The target was signal peptidase I from the Acinetobacter calcoaceticus/baumannii complex, the enzyme that removes signal peptides from exported proteins. The binding site consisted mostly of loops, where lysines and serines lay among aromatic side chains.

Target sequence: MLLIKNGAKKRLIKYSICAGILGLFVSVMSNGVAGYSLALNTSKSLSGNVYLINHNDKKVVRNQLIAFVAPKTKYYSDYNRFIKYTWGVAGDDVQFDKNGTFYINGVRKGVAKSYTKSFEPLEHAQSGTIPKGKFFVGTNHLDSFDSRYKLIGNIDEKNIIGRAYLLF

Starting minibinder, 69 residues: MIEKITYEGKEFKLVAYVQDSENIVHAQYKNEETKQKLFADFYIDKDTGEFKLIDAEVVDEDDDGLPYP

Here is the predicted structure of the unmutated complex.
Amino acid sequence: MLLIKNGAKKRLIKYSICAGILGLFVSVMSNGVAGYSLALNTSKSLSGNVYLINHNDKKVVRNQLIAFVAPKTKYYSDYNRFIKYTWGVAGDDVQFDKNGTFYINGVRKGVAKSYTKSFEPLEHAQSGTIPKGKFFVGTNHLDSFDSRYKLIGNIDEKNIIGRAYLLF
Amino acid sequence: MIEKITYEGKEFKLVAYVQDSENIVHAQYKNEETKQKLFADFYIDKDTGEFKLIDAEVVDEDDDGLPYP
């Protein structure tokens, strides 16, 4: 009967269990179990690193994080899944002033720049009432690419992926 | 236009700028040692000619300057 060193066997079993648990977690989250998925944040527009997306919750609620399919633009033709706050809902009034400062229902939300940091022109979105079936998204980051720009505009509710939650 | 700026203890030299309005300038600077870029926005007081730094961001040399998803 071959004697096996208990210390080496315990380490091998422990690492195998940890790897199995990690592998199961990644497999479950990658497959979207029960309508949930994980999103790794690679953008500076939000400060969190990992977000949970509930695909079963597609309600438009002011000041909630939402994941959605953004319009393809000349800047991001290969990546079109954004997470932003819902700042405006259908019926809300959006107004831009001469300096690009914008307001939703009279509340200042931020500034739409006239140029990217690389000096390419940007146009702010059109002032007006948010149409039925659409919503306005944004973040507090000065360089957030969101509904403040004509290239993005109001997001169609049909493009909602799900409600997002900051994990860490 | 400000040709050199010290930001966070580093000197940056002007590369390019664009005037957005009578009072707003967007400028790009570069640190010659680190090759980092500084994106800076200035407010210009038209009465005094004074430049006020209103936003600044240091980024790596290869940053494309695009707005963030």

The binder met this site with its strands and a C-terminal tail. From the strands, A16, V18 and Q28 gathered around target F119, D20 reached target S114, and D41 and E57 paired with target lysines. The tail, from D64 to P69, combined backbone hydrogen bonds with nonpolar contacts.

All structures and binding effects described here came from computation, and none was measured. Each mutant was built on, and compared with, the best design up to that point, called the template.

## Mutant 1: positions 63 and 69

Relative to the starting template, D to L at position 63 with P to M at position 69 made the predicted interaction with the target weaker. Binder D63 had no stable partner, whereas the terminal P69 had rested against target Y76, Y79 and F82, with its backbone hydrogen-bonded to target S43 and S45. The mutant could not be placed reliably. Losing the rigid proline ring may have unsettled the tail, but the lost charge at 63 could also have mattered.

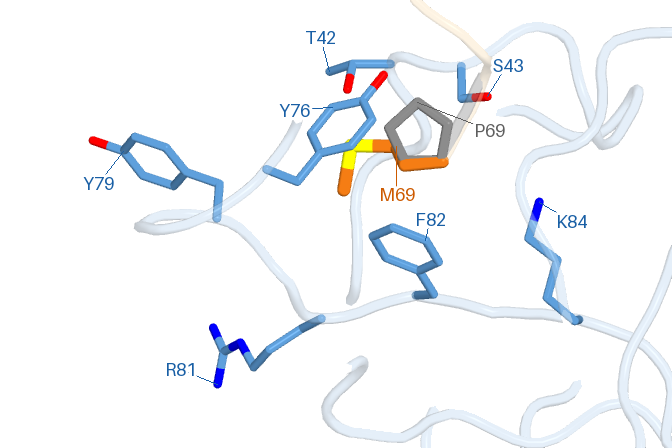
P to M at position 69 near target S43, Y76, Y79 and F82, with the old side chain gray, the new one orange and target residues blue. Dashes in these pictures mark polar contacts in a single prediction; a bond that most other predictions lack is treated as absent in the text.

## Mutant 2: positions 20 and 57

Engineered into the template, D to T at position 20 and E to T at position 57 loosened predicted binding. On binder strand 2, D20 had hydrogen-bonded to target S114 and touched Y115. On strand 5, E57 had formed salt bridges with target K44 and K117. Threonine, short and neutral, could not supply that charge pairing, but no dependable pose emerged and neither mutation could be blamed alone.

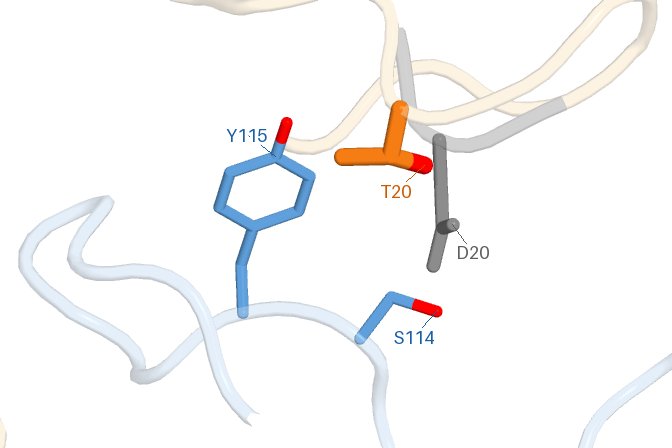
D to T at position 20, beside target S114 and Y115.

## Mutant 3: position 41

After D to T at position 41, the modelled interface was plausibly more stable. This strand 4 residue gave up a salt bridge with target K113 and only grazed target L142. Elsewhere, binder D63 gained a salt bridge with target K117, while binder D20 lost its contact with target Y115 and binder D64 its bond to target S118. These exchanges did not clearly explain the gain, though threonine's preference for strands may have helped. The mutant became the template.

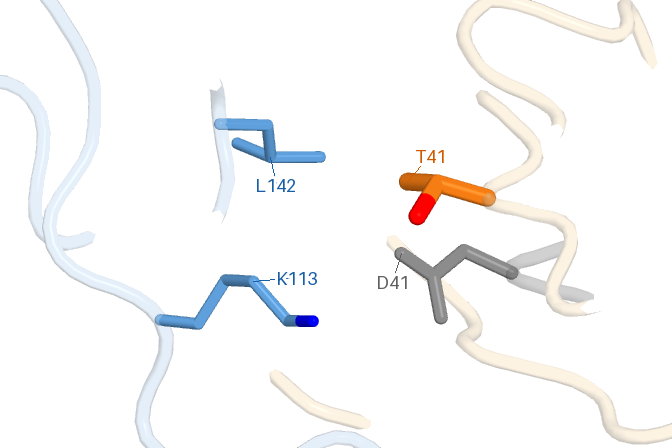
D to T at position 41, with target K113 and L142.

## Mutant 4: positions 20 and 65

Compared with the new template, D to T at position 20 with G to D at position 65 made the computed interaction much weaker. Binder D20 had bonded to the side chain and backbone of target S114, and G65 in the tail had paired backbone to backbone with target K117. The mutant's placement was uncertain. Threonine may have fitted S114 poorly, or the tail may have needed a bend that glycine adopts more easily.

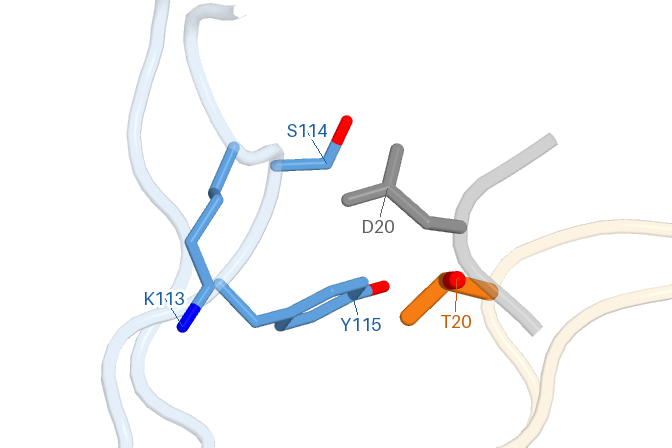
D to T at position 20, near target K113, S114 and Y115.

## Mutant 5: position 57

Introduced into the template, E to R at position 57 greatly loosened predicted binding. The binder's glutamate had bridged target K44 and K117, despite lying near the like charge of target D143. No trustworthy pose was found for the arginine mutant. The charge reversal probably turned attraction to the lysines into repulsion, outweighing any benefit from D143.

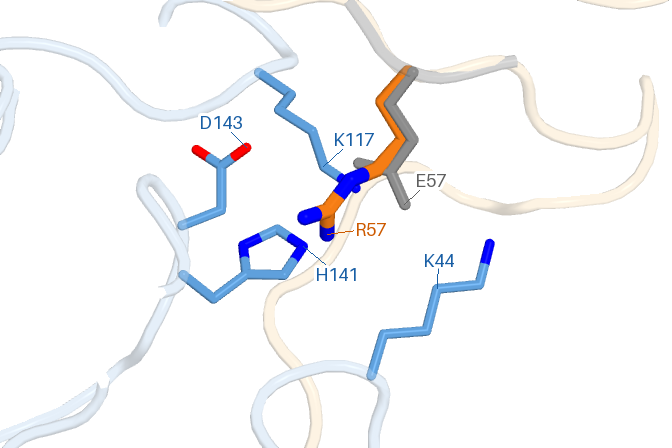
E to R at position 57, laid onto the earlier design's pose among target K44, K117, H141 and D143.

## Mutant 6: position 57

The modelled interface after E to M at position 57 was plausibly far less stable. Methionine only brushed target K117, H141 and D143, and the glutamate's salt bridges were gone. A new bridge from binder D63 to target K44, with small shifts around binder D20 and H26, did not compensate. Since a neutral replacement also fared badly, the negative charge itself appeared to be what this position needed.

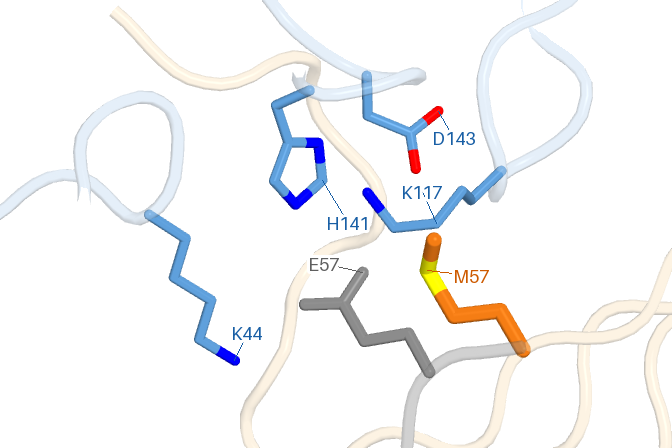
E to M at position 57, with target K44, K117, H141 and D143.

## Mutant 7: positions 20 and 69

Relative to the template, D to W at position 20 with P to M at position 69 made the predicted interaction far weaker. Binder D20 had held target S114, while P69 had lain against target Y76 and F82 and bonded through its backbone to target S43, S45 and K84. The new contacts could not be assigned with confidence. A bulky tryptophan may have crowded the S114 loop, although its effect could not be separated from that of the methionine.

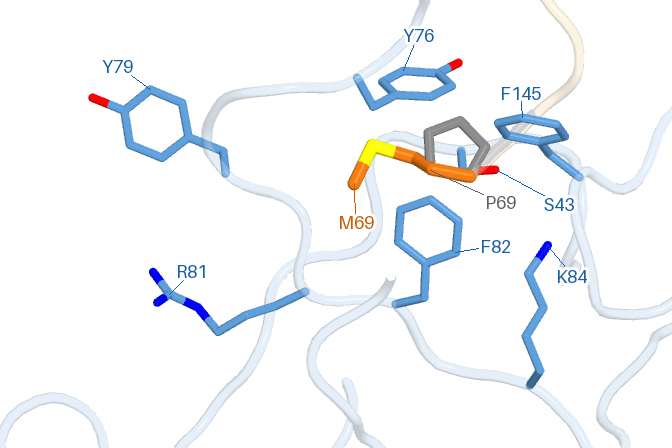
P to M at position 69, near target S43, Y76, F82 and K84.

## Mutant 8: positions 26 and 55

Built into the template, H to L at position 26 and D to Q at position 55 greatly tightened predicted binding. On strand 3, histidine had contacted target K113, and leucine reached Y115 as well. On strand 5, glutamine kept the contact with target L142 and replaced a like-charge approach to target D143 with a hydrogen bond.

Binder D20 also traded its bond to the side chain of target S114 for new backbone-mediated bonds with S114 and Y115. Binder E22 gained a salt bridge with target K98, while D63 lost its bridge to target K117. Better nonpolar fit and relief of repulsion were both reasonable explanations, and the mutations were carried forward together.

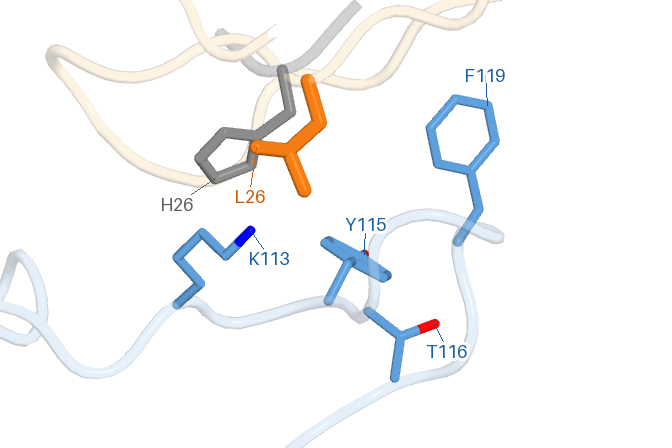
H to L at position 26, with target K113, Y115, T116 and F119.

## Mutant 9: positions 67 and 68

After P to Y at position 67 and Y to L at position 68, the computed interface was plausibly less stable. Binder Y67 kept the proline's contacts with target Y76 and F145 and spread to others, including target K113, L122 and Y149. Binder L68 retained most of the old tyrosine's contacts but lost its hydrogen bond to target K117, and P69 lost its bond to target K84. The wider footprint perhaps failed to repay the loss of proline's rigidity or tyrosine's hydroxyl.

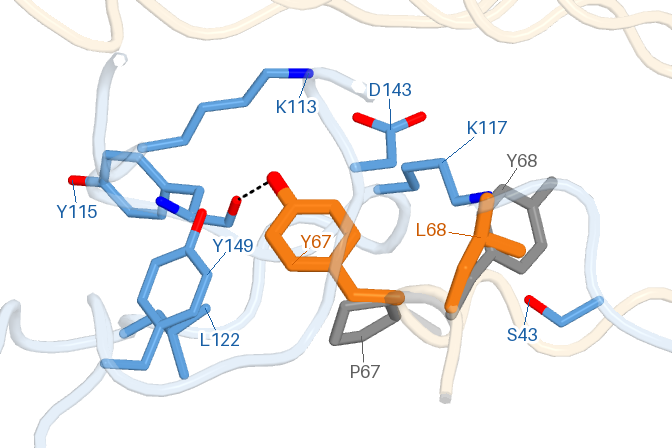
P to Y at position 67 and Y to L at position 68, among target K113, K117, L122, D143 and Y149.

## Mutant 10: position 66

Against the template, L to Y at position 66 made the predicted interaction neither stronger nor weaker. Either side chain in this tail position lay against target Y75 and Y76, suggesting that the aromatic patch accepted more than one hydrophobic shape. Binder G65 and P69 lost backbone bonds to target K117 and K84 respectively, while P69 gained contact with target S43. The template kept leucine.

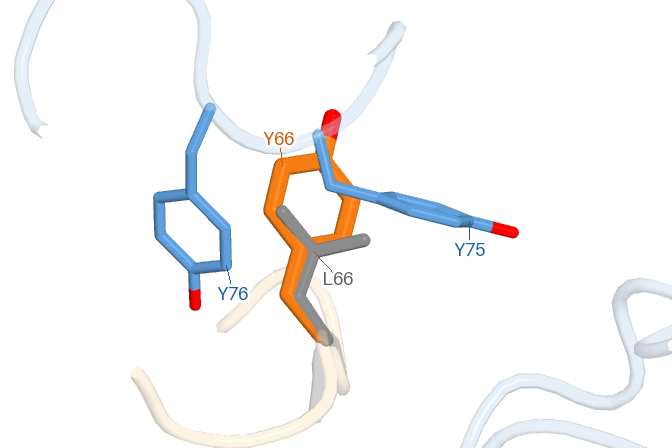
L to Y at position 66, beside target Y75 and Y76.

## Mutant 11: position 26

Engineered into the template, L to Y at position 26 sharply loosened computed binding. Tyrosine still touched target K113 but no longer Y115. Binder D20 regained its bond to the side chain of target S114, while losing contact with K113 and its newer backbone-mediated bonds with S114 and Y115. The larger ring may have kept this target loop from settling against the strands.

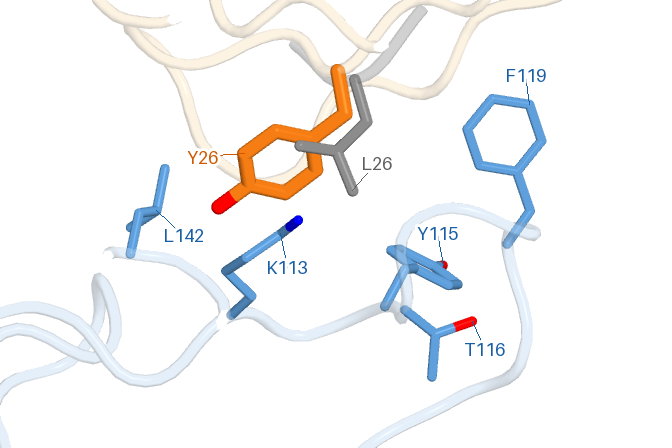
L to Y at position 26, near target K113, Y115 and F119.

## Mutant 12: position 64

The modelled interface after D to N at position 64 was plausibly as stable as before. This tail residue bonded to target S118 through its backbone in both versions, which probably explained why its charge mattered little. Aspartate was retained.

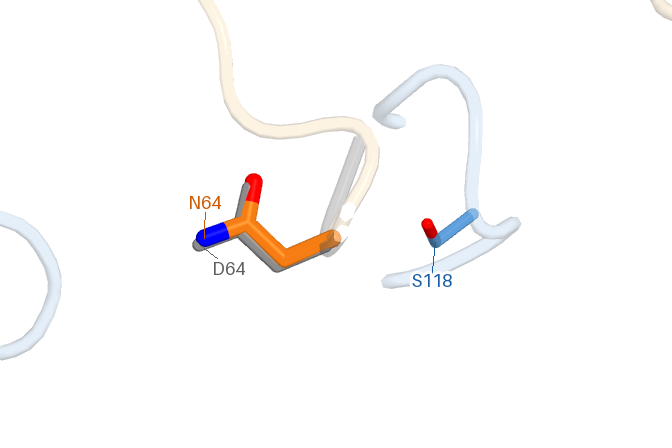
D to N at position 64, next to target S118.

## Mutant 13: position 26

Relative to the template, L to F at position 26 made the expected interaction much weaker. Like tyrosine, phenylalanine kept target K113 and lost Y115, but this time no other contacts changed. Tyrosine's hydroxyl was therefore unlikely to have been the main problem. Flat rings, including the original histidine, seemed less able than branched leucine to fit against both target residues.

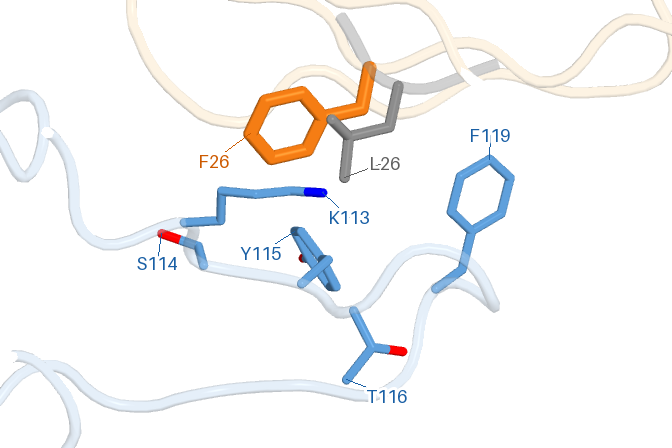
L to F at position 26, with target K113, S114 and Y115.

## Mutant 14: position 24

Added to the template, I to M at position 24 tightened predicted binding. On strand 3, isoleucine had scarcely reached target V111, whereas methionine lay against V111 and K113, probably helped by its longer, flexible chain. Binder E22 and N23 also settled against target K98 and N99 respectively, and binder T41 gained a hydrogen bond to target K113. This mutant became the template.

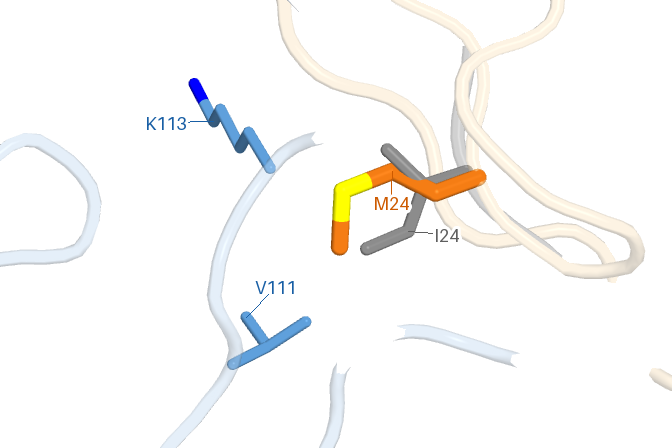
I to M at position 24, beside target V111 and K113.

## Mutant 15: positions 17 and 39

After Y to L at position 17 and F to L at position 39, the computed interface was plausibly less stable. Position 17 on strand 2 still skimmed target F119, and position 39 on strand 4 still met target K117. Only the contact between binder N23 and target N99 disappeared, so the contacts explained little. One or both aromatic rings may have supported the binder's own sheet.

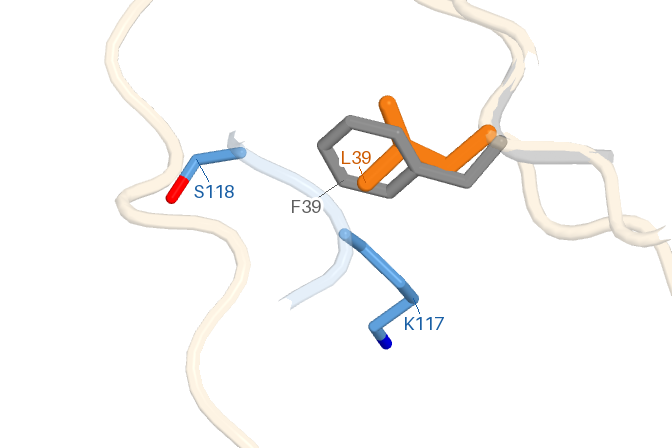
F to L at position 39, near target K117 and S118.

## Mutant 16: positions 28 and 69

Compared with the template, Q to N at position 28 with P to K at position 69 left the predicted interaction about as strong. On strand 3, the shorter amide still bonded to the backbone of target K117 and touched F119. Binder K69 kept the proline's contacts with target S43, S45, Y76 and F82, losing the bond to K84 but gaining one to the backbone of Y79. Binder Y43 and Q55 added hydrogen bonds to target R108 and K113 respectively. Proline thus seemed replaceable in this pairing, but neither mutation was carried forward.

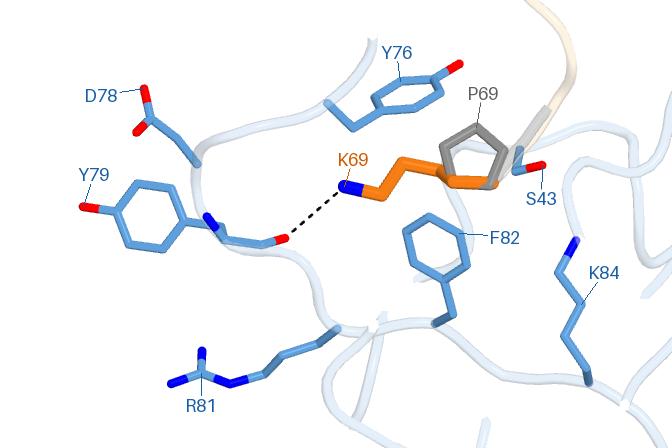
P to K at position 69, among target S43, Y76, Y79, F82 and K84.

## The resulting design

The best design was mutant 14, predicted to bind far better than the start. It carried I to M at position 24, H to L at position 26, D to T at position 41 and D to Q at position 55.

Final sequence: MIEKITYEGKEFKLVAYVQDSENMVLAQYKNEETKQKLFATFYIDKDTGEFKLIQAEVVDEDDDGLPYP

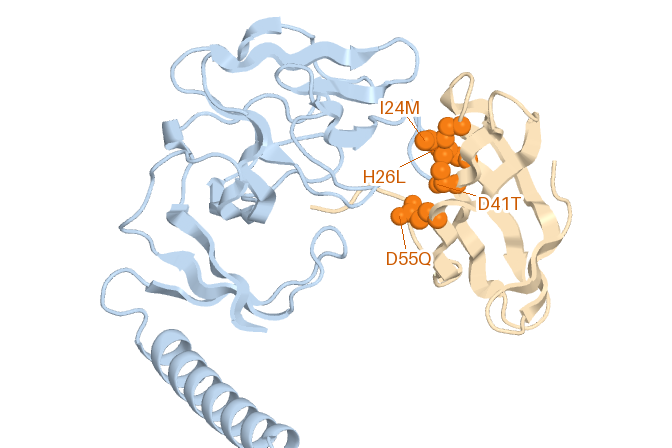
The whole final complex, with the target pale blue, the binder pale orange and side chains that differ from the start as orange spheres.

## What the target wanted

On the binder's strands, the predictions favored glutamate at 57 facing target K44 and K117, leucine at 26 against target K113 and Y115, and methionine at 24 reaching target V111. They preferred neutral polar residues to aspartate at 41 and possibly at 55, where glutamine was introduced only alongside leucine 26. Aspartate at 20 and the aromatics at 17 and 39 looked worth keeping, though each was changed only in double mutants.

In the tail, the predictions favored retaining G65, P67 and Y68, whose backbones bonded to the target, again on evidence from double mutants. They tolerated asparagine at 64, tyrosine at 66 and, together with asparagine at 28, lysine at 69, whereas methionine at 69 appeared only in poorer mutants. The clearest things to avoid were an aromatic ring at binder position 26 and removal or reversal of the negative charge at 57.